Antibody variants against a putative peptidoglycan binding domain

The surface this antibody Fv covers is made of two helical stretches and the loop between them. It offers two aspartates, an arginine and several patches of nonpolar side chains, and it belongs to a putative peptidoglycan binding domain-containing protein from Eubacteriales.

Target sequence: MVCRRRILRIGNWGDDVAILQNTLASLDYYTGPIDGIFGPLTRQAVMRLQADNGLVPDGIVGPLTYNVIDQLVP

Starting design: VH: QVQLVQSGAEVKKPGASVKVSCKAFGYTFTDHNIHWVRQAPGQGLEWVGWINPDNGRTKYAQKFQGRVTMTRDTSISTAYMELSRLRSDDTAVYYCARRSNGPNMQPFDVWGQGTMVTVSS VL: DIQMTQSPSSVSASVGDRVTIACRASQDTFNELNWYQQRPGKAPQLLIYAADNLESGVPSRFSGSGSGTDFTLTINSLQPEDFATYYCQQAFRYPRTFGGGTKLEIK

The predicted pose of the binder on its target:
Amino acid sequence: MVCRRRILRIGNWGDDVAILQNTLASLDYYTGPIDGIFGPLTRQAVMRLQADNGLVPDGIVGPLTYNVIDQLVP
Amino acid sequence: QVQLVQSGAEVKKPGASVKVSCKAFGYTFTDHNIHWVRQAPGQGLEWVGWINPDNGRTKYAQKFQGRVTMTRDTSISTAYMELSRLRSDDTAVYYCARRSNGPNMQPFDVWGQGTMVTVSS
Amino acid sequence: DIQMTQSPSSVSASVGDRVTIACRASQDTFNELNWYQQRPGKAPQLLIYAADNLESGVPSRFSGSGSGTDFTLTINSLQPEDFATYYCQQAFRYPRTFGGGTKLEIK
């Protein structure tokens, strides 16, 4: 059984959001606080990553966005 | 005070390589990505790529992929850009620039003075 | 890639004039639009970041406006030291791209 990561969007919070923020920072998309709170700055950084990788820049981390992230940061 | 100081002008033949240095002063070198931007004589600005001086990660514009290498030496707070297989249309001033870490992120808030690279036979 | 189009390519104006420079992006930049000033023989310097935020130490006669794809740099009461080339730059996507520049000449 494959354990699926939750869809992340504005208003979410938790350790997975903090991990996302660190990952986006390491890829030069995010410079906001690593606070585990998915706010407007986190959403904007996700949109940058999505646009650069041929995804719709909706700012929502679903399976397609997770796949891009996994390919960029093994 | 914060500044970036680049190495001096270079004259090269086609097919050669050039390595430009960019030394950081007045801030923690590893805290900010360093971007490289070039400007051909009388022309506009063209992004070449960036390096993260903390971990050495890089990203290059597609047109330079395979010809450019960006490195750093954290012990002397210095970033480097090496461009190989030079041709005459590589003649330009090459700037290093620091990316801001503010919440509205992404501007280049500090620029080096530029390094003229001339490629001529 | 996001193409950045500036207009005009050059402008002549007198000290005290109000000057506007336009920048258009080929795609939405989500207001990640910066303006730089480049004086002759010098490196570019940041003026405006995130469309309308004035960089510290930049005179208040400079302002930015616009959103999405259409942006404007305004210089109120032009001064002799404002003779320079001005560039817009989008920071939403890689590669970072710049407008072609607007050369401001003082009559």
């Amino acid at each position: 059984m494959v354990c699926r990561r939750r869809i992340l969007r504005i208003g979410n919070w938790g350790d997975d959001v903090a991990i996302l923020q660190n990952t986006l920072a390491s890829l030069d998309y995010y410079t906001g606080p690593i606070d585990g709170i998915f706010g407007p700055l986190t959403r904007q950084a996700v949109m940058r990553l999505q646009a650069d990788n041929g995804l719709v820049p909706d700012g929502i981390v679903g399976p397609l966005t997770y796949n891009v992230i996994d390919q960029l940061v093994p | 005070q914060v500044q970036l100081v680049q190495s001096g002008a270079e004259v090269k033949k086609p097919g050669a390589s050039v390595k430009v240095s960019c030394k950081a002063f007045g801030y923690t070198f590893t805290d900010h990505n360093i971007h490289w931007v070039r400007q051909a004589p009388g022309q506009g600005l063209e992004w070449v790529g960036w390096i993260n001086p903390d971990n050495g990660r890089t990203k290059y514009a597609q047109k330079f992929q395979g010809r450019v290498t960006m490195t750093r030496d954290t012990s002397i707070s210095t970033a480097y850009m090496e461009l190989s297989r030079l041709r005459s249309d590589d003649t330009a001033v090459y700037y290093c620039a620091r990316r801001s870490n503010g919440p509205n992120m992404q501007p280049f808030d500090v620029w080096g003075q530029g390094t003229m690279v001339t490629v001529s036979s | 890639d996001i193409q950045m189009t500036q207009s005009p390519s050059s402008v002549s104006a007198s000290v005290g004039d109000r000057v506007t420079i336009a920048c258009r992006a080929s795609q939405d930049t989500f207001n990640e639009l910066n303006w730089y000033q480049q004086r002759p023989g010098k490196a570019p310097q940041l003026l405006i970041y995130a469309a309308d935020n004035l960089e510290s130490g930049v005179p208040s006669r400079f302002s930015g406006s616009g959103s999405g794809t259409d942006f404007t740099l305004t210089i109120n009461s032009l001064q002799p030291e404002d003779f320079a080339t001005y560039y817009c730059q989008q920071a939403f996507r890689y590669p970072r791209t710049f407008g072609g520049g607007t050369k401001l000449e003082i009559k």

Nothing here has been measured: the structures and the binding outcomes are all computed predictions. Numbering runs sequentially along each chain and follows no antibody scheme. Binder residues are marked VH or VL, and unmarked residues belong to the target.

At the start, VH sits over Leu27 and the loop from Asp28 to Thr31, while VL lies along the helix carrying Gln44, Met47, Arg48, Ala51 and Asp52. Each mutant is made from, and compared with, the best design so far, called the template.

1. VH Pro103Phe replaces a CDR-H3 proline that just grazes Leu41. Predicted binding after the substitution is about the same, and the template stays. The phenyl ring rests against Leu41, but that extra nonpolar contact apparently brings little net benefit.

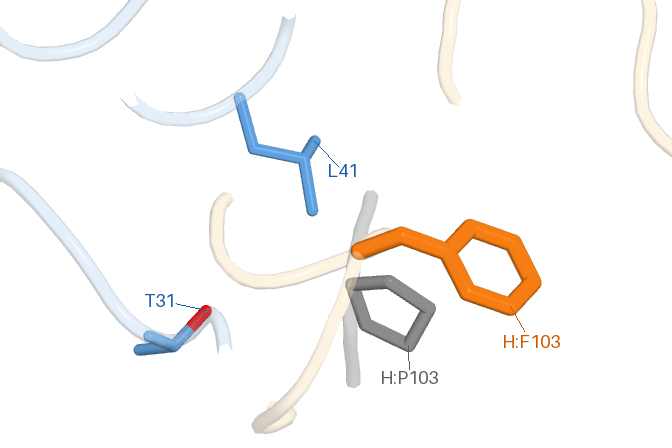
VH Pro103Phe near Thr31 and Leu41, with the old side chain gray, the new one orange and target residues blue. Each close-up shows one of several predicted models, with close polar atoms joined by dashes; some don't hold up in repeat predictions, and the text doesn't count them.

2. VH Arg57Val comes with VL Phe92Asp. The CDR-H2 arginine brushes Ser26, Leu27 and Leu72, while the CDR-L3 phenylalanine lies against Met47, Arg48 and Ala51. The binder bearing both is predicted to underperform the template by a wide margin and is dropped. It cannot be placed reliably on the target. Putting a carboxylate where a ring covered a largely nonpolar patch is a plausible cause, though the two substitutions are not separated.

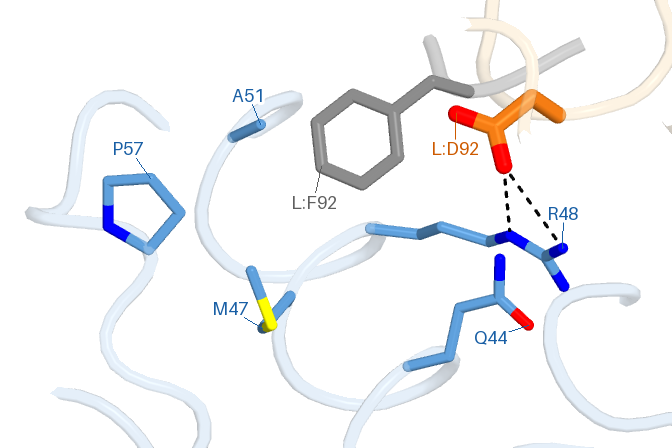
VL Phe92Asp with target Gln44, Met47, Arg48, Ala51 and Pro57.

3. VH Arg99Glu reverses the charge of the CDR-H3 residue that forms a salt bridge with Asp28. This variant probably binds the target far worse, by the prediction, and is not kept. No trustworthy arrangement of the complex emerges. Presumably the substitution both removes the bridge and sets one carboxylate against another.

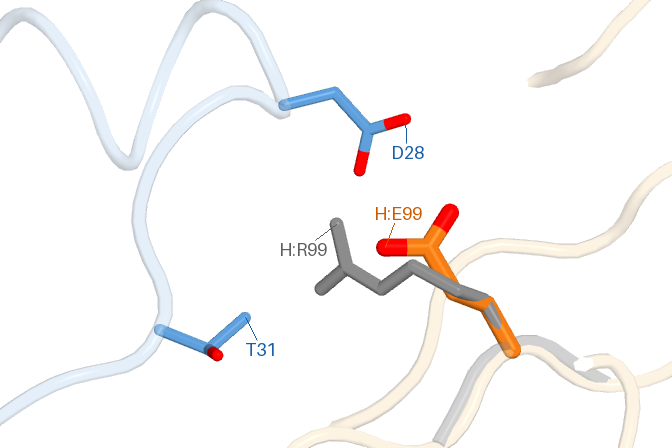
VH Arg99Glu, laid onto the earlier design's pose, with target Asp28 and Thr31.

4. VL Glu32Asp shortens a CDR-L1 side chain that hydrogen-bonds to Gln44, forms a salt bridge with Arg48 and leans on both. If this substitution were made, binding would be expected to improve, and the mutant becomes the template. Aspartate keeps both polar interactions and gives up the packing. A likely explanation is that the shorter side chain reaches the same partners with less flexibility to lose on binding.

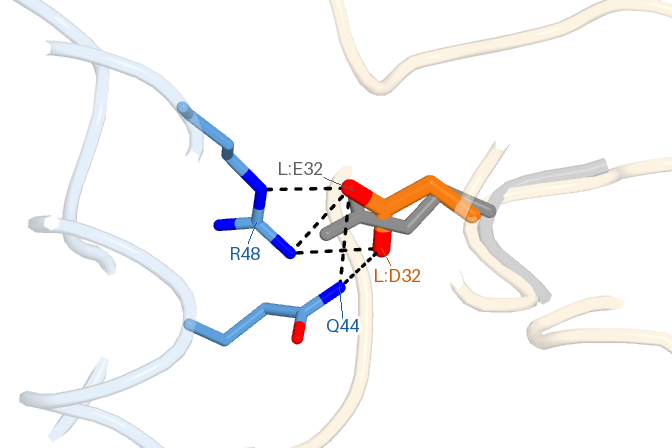
VL Glu32Asp with target Gln44 and Arg48.

5. VH Pro103Phe is now made alongside VL Asp32, with the proline still only skimming Leu41. Computed binding after the substitution is essentially unchanged, so proline stays. The ring again settles on Leu41. Getting the same answer in two backgrounds suggests that covering this leucine is worth little.

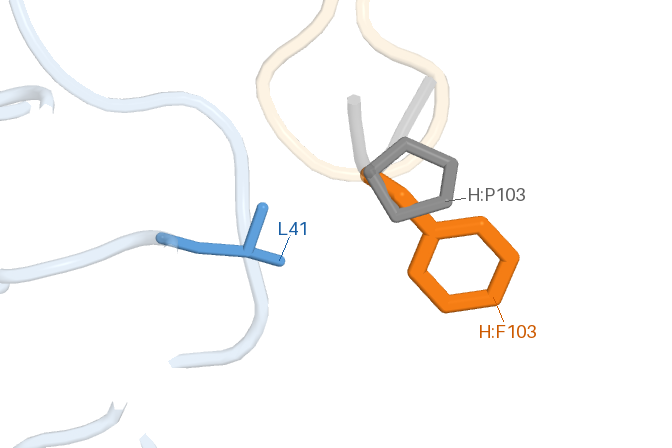
VH Pro103Phe beside target Leu41.

6. VH Arg99Gln puts a neutral amide in place of the arginine, which here pairs with Asp28 and also touches Thr31. In the prediction, the binder bearing it falls far short of the template and is set aside. Its position on the target is too uncertain to read contacts from. Since glutamine brings no negative charge, repulsion is unlikely to be the whole story with glutamate; the arginine's own charge and reach seem to matter.

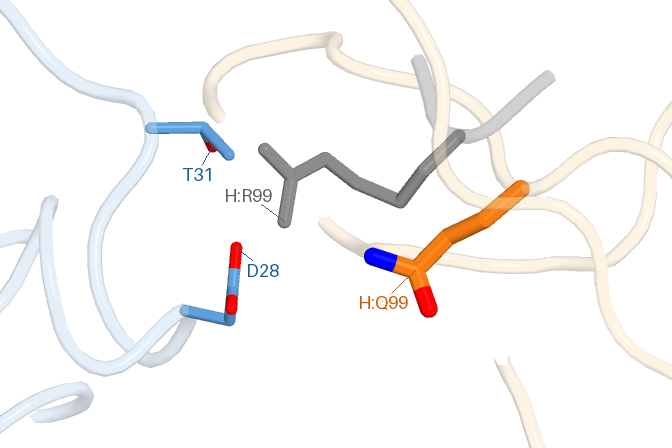
VH Arg99Gln with target Asp28 and Thr31.

7. VH Asn104Gly removes a CDR-H3 side chain that makes only glancing contact with Leu41 and Arg48. As modelled, the variant probably binds better, and it becomes the template. The glycine backbone hydrogen-bonds to Thr31, and elsewhere VH Arg57 closes up against Leu27. Glycine allows backbone angles that most residues find costly, which may let the loop fit more comfortably around Thr31.

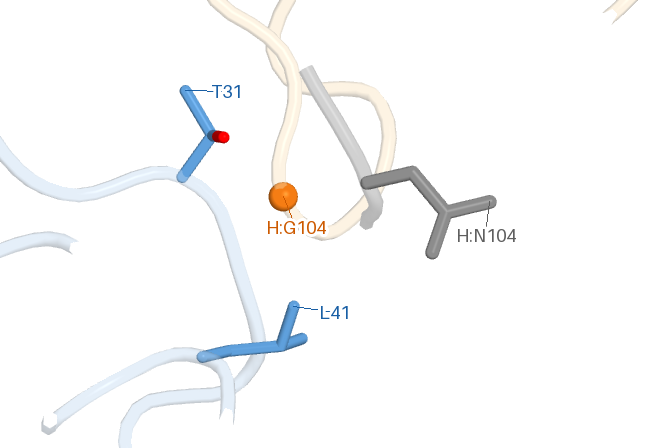
VH Asn104Gly with target Thr31 and Leu41.

8. VH Gly102Asn is paired with VL Phe30Gln. The CDR-H3 glycine makes a backbone hydrogen bond to Thr31; the CDR-L1 phenylalanine makes one to Gln44 and rests on Met47. If both substitutions were made, binding would probably be compromised, according to the prediction, so neither is kept. VH Asn102 retains the bond to Thr31, while VL Gln30 still touches Met47 but loses the bond to Gln44. That loss, and a polar amide against methionine, could explain the result, but the asparagine may share the blame.

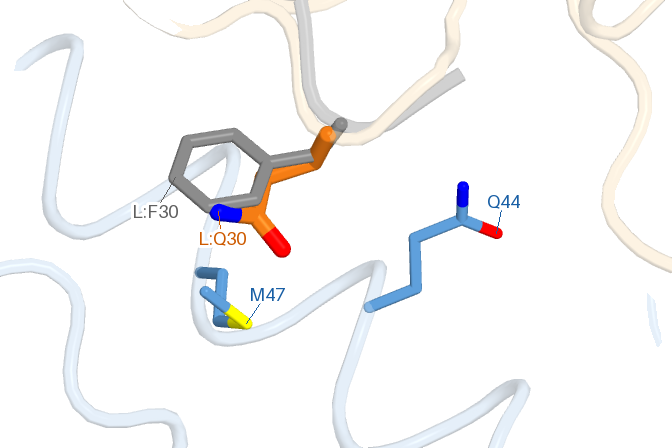
VL Phe30Gln with target Gln44 and Met47.

9. VH Asn33Ser comes with VH Gly102Ala. The CDR-H1 asparagine presses against Asp28 and hydrogen-bonds to it, and the glycine has its backbone bond to Thr31. Predicted binding after the pair is much stronger, and both enter the template. Each new residue keeps its predecessor's hydrogen bond, though serine no longer presses on Asp28. The smaller side chain may ease crowding around the aspartate, and alanine may stiffen CDR-H3. The contacts do not explain so large a gain, and neither substitution can be credited alone.

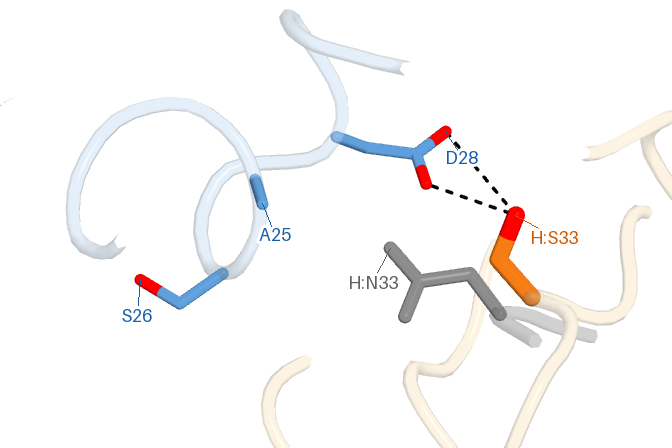
VH Asn33Ser with target Ala25, Ser26 and Asp28.

10. VH Arg57Trp, VH Gln106Met and VH Pro107Ala are made together. The arginine touches Leu27 and hydrogen-bonds to the Leu72 backbone; in CDR-H3, the glutamine lies against Arg48 and the proline has no lasting target contact. The binder bearing all three is predicted to outperform the template and takes its place. Tryptophan spreads over Ser26, Leu27, Val73 and Pro74, methionine reaches Tyr29, Tyr30, Thr31 and Arg48, and alanine stays off the target. VH Pro103 also gains packing with Gly32, and VL Arg93 with Asp52. Broader burial of nonpolar surface is the likely benefit, although the individual shares are unknown.

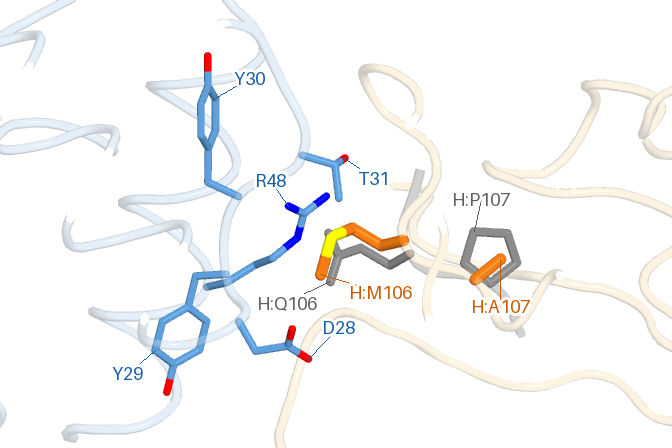
VH Gln106Met and VH Pro107Ala with target Asp28, Tyr29, Tyr30, Thr31 and Arg48.

11. VL Tyr94Arg replaces a CDR-L3 tyrosine that hydrogen-bonds to the side chain and backbone of Asp28, lies against Tyr29 and bonds to Asp52 through its own backbone. The variant is predicted to bind about equally, so tyrosine stays. Arginine keeps the Tyr29 packing and the backbone bond, and exchanges the Asp28 bonds for others to Tyr29 and the Leu27 backbone, plus a salt bridge with Asp52. VL Arg93 gains a bond to the Ala51 backbone, while some packing on Asp28, Gly32 and Asp52 is lost elsewhere. The gains and losses seem to cancel.

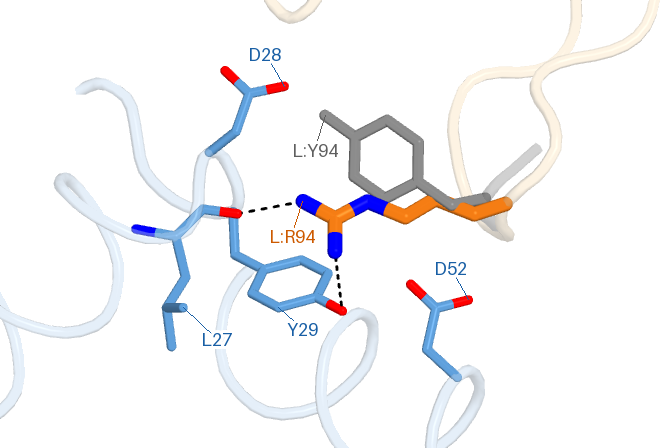
VL Tyr94Arg with target Leu27, Asp28, Tyr29 and Asp52.

12. VH Ser33Glu exchanges the serine that hydrogen-bonds to Asp28 for a longer, acidic residue. If this were made, binding would be expected to suffer, and the template keeps serine. The glutamate sits against Asp28, bringing like charges together, and VH Arg99 loses its packing on that aspartate. Repulsion and crowding probably both contribute.

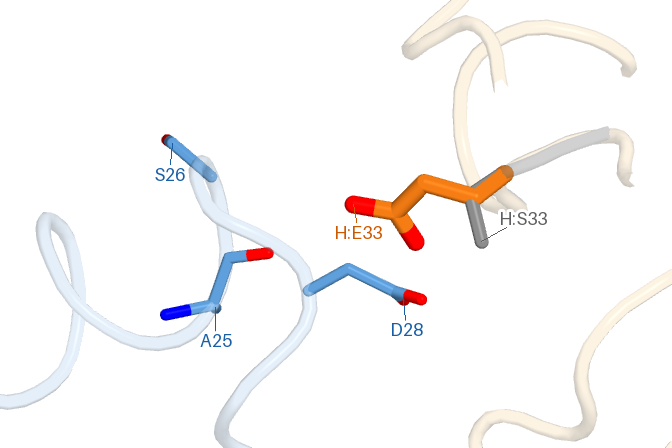
VH Ser33Glu with target Ala25, Ser26 and Asp28.

13. VH Asn101Leu alters a CDR-H3 residue that scarcely reaches Thr31. Modelled binding afterwards is much the same, and the template stands. The backbones of VH Leu101 and VH Ser100 now bond to Thr31, and VH Arg99 bonds to Thr31 and the Tyr30 backbone, but VH Gly104 and VH Met105 lose their backbone bonds to Thr31. The loop appears to trade one grip on the threonine for another of similar value.

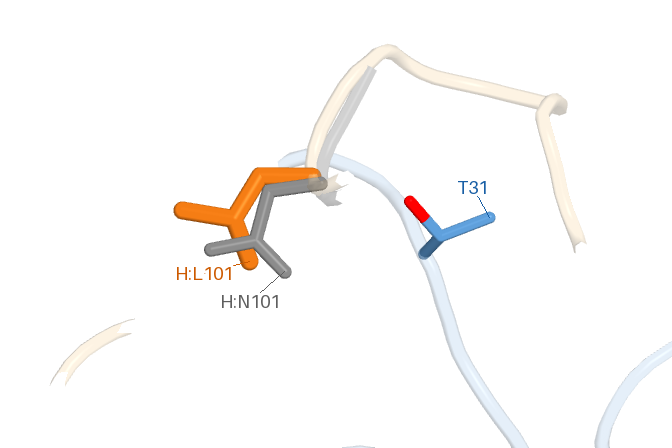
VH Asn101Leu beside target Thr31.

14. VH Ser33Ala takes the hydroxyl off the serine that bonds to Asp28. The binder bearing it is computed to perform like the template, which stays. Alanine makes only faint contact with Asp28, and VH Arg99 picks up a hydrogen bond to the Tyr30 backbone. The serine's bond thus looks dispensable or easily compensated. Taken with asparagine and glutamate, this suggests that small size matters more here than hydrogen bonding.

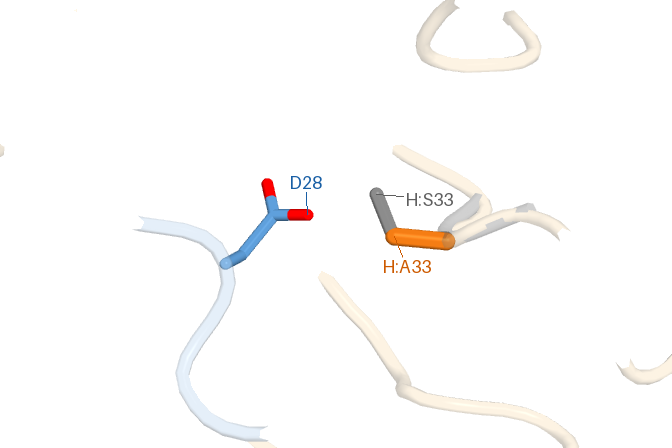
VH Ser33Ala beside target Asp28.

15. VH Ala102Leu enlarges a residue that meets Thr31 through a backbone hydrogen bond. By the prediction, this variant probably binds about as well, and alanine is retained. Leucine makes the same bond and adds no contact. Glycine, asparagine, alanine and leucine all preserve that bond, so the side chain probably points away from the target, and any effect it has would be indirect.

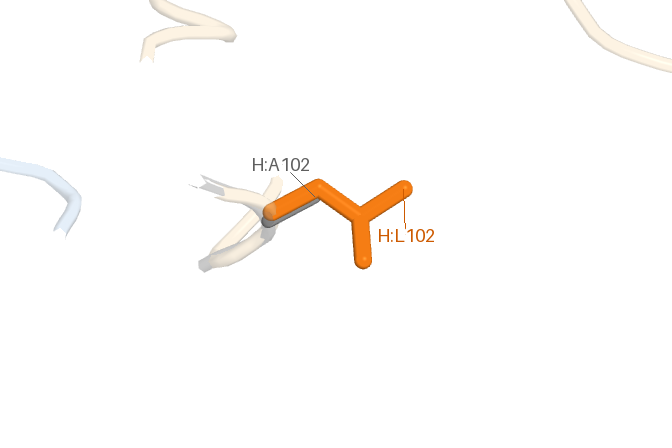
VH Ala102Leu, with no target residue close enough to be drawn.

16. VH Arg99Glu is combined with VH Met106Arg. The original arginine forms its salt bridge with Asp28 and lies against Asp28 and Thr31, while the methionine covers Tyr29, Tyr30, Thr31 and Arg48. If both were made, binding would be predicted to weaken, so the template is unchanged. VH Glu99 ends up near Asp28, and VH Arg106, though bonded to the Asp28 backbone, lies against Arg48, so each faces its own charge. VH Ala102 and VH Gly104 lose backbone bonds to Thr31. VL Arg96 forms a new salt bridge with Asp28, but that seemingly cannot offset the combined damage.

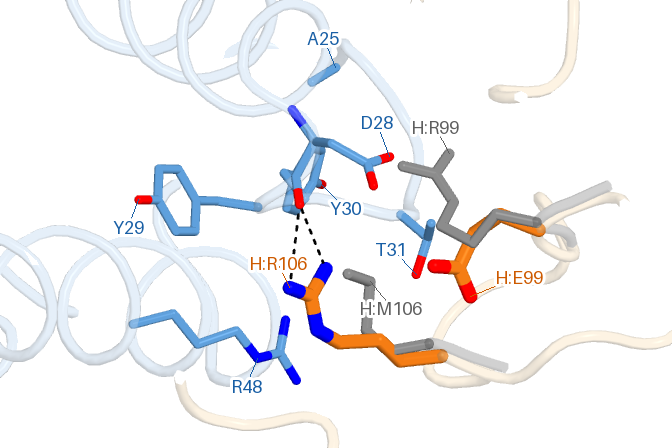
VH Met106Arg and VH Arg99Glu with target Ala25, Asp28, Tyr29, Tyr30, Thr31 and Arg48.

The best design overall is mutant 10, which is predicted to bind far better than the start and has a confidently modelled interface. It carries Asn33Ser, Arg57Trp, Gly102Ala, Asn104Gly, Gln106Met and Pro107Ala in VH, and Glu32Asp in VL.

Final design: VH: QVQLVQSGAEVKKPGASVKVSCKAFGYTFTDHSIHWVRQAPGQGLEWVGWINPDNGWTKYAQKFQGRVTMTRDTSISTAYMELSRLRSDDTAVYYCARRSNAPGMMAFDVWGQGTMVTVSS VL: DIQMTQSPSSVSASVGDRVTIACRASQDTFNDLNWYQQRPGKAPQLLIYAADNLESGVPSRFSGSGSGTDFTLTINSLQPEDFATYYCQQAFRYPRTFGGGTKLEIK

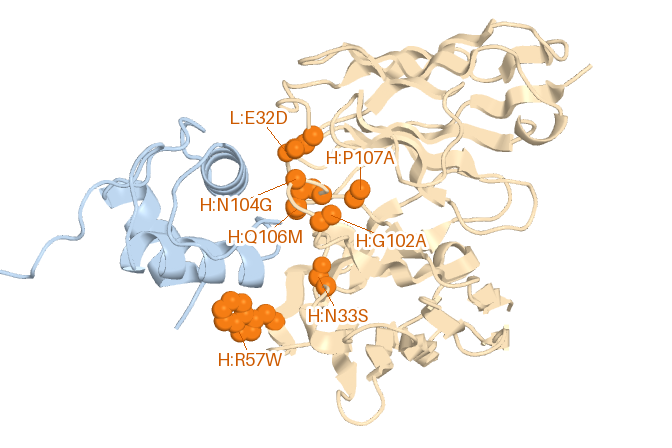
The whole final complex, with the target pale blue, the binder pale orange and the side chains that differ from the start as orange spheres.

The predictions favor a binder organized around Asp28. That means arginine at VH 99 for the salt bridge and a small residue, serine or alanine, at VH 33, with VH His35 and VL Tyr94 supplying hydrogen bonds and VH Trp50 lying alongside. Arginine serves about as well at VL 94. Thr31 is held mainly by the CDR-H3 backbone, where glycine is favored over asparagine at VH 104, and the bulkier nonpolar residues tried at VH 101 to 103 bring no predicted gain.

Along the helix, the predictions favor aspartate over glutamate at VL 32, facing Gln44 and Arg48, and the best design pairs VL Arg93 with Asp52. It also keeps phenylalanines at VL 30 and VL 92 over Met47, and uses tryptophan at VH 57 and methionine at VH 106 to cover the patches around Leu27 and Tyr29, though the evidence for these four comes from combined substitutions. What to avoid is losing the arginine at VH 99, placing an acid beside Asp28 and, less certainly, setting a positive charge against Arg48 or replacing the VL phenylalanines with polar side chains.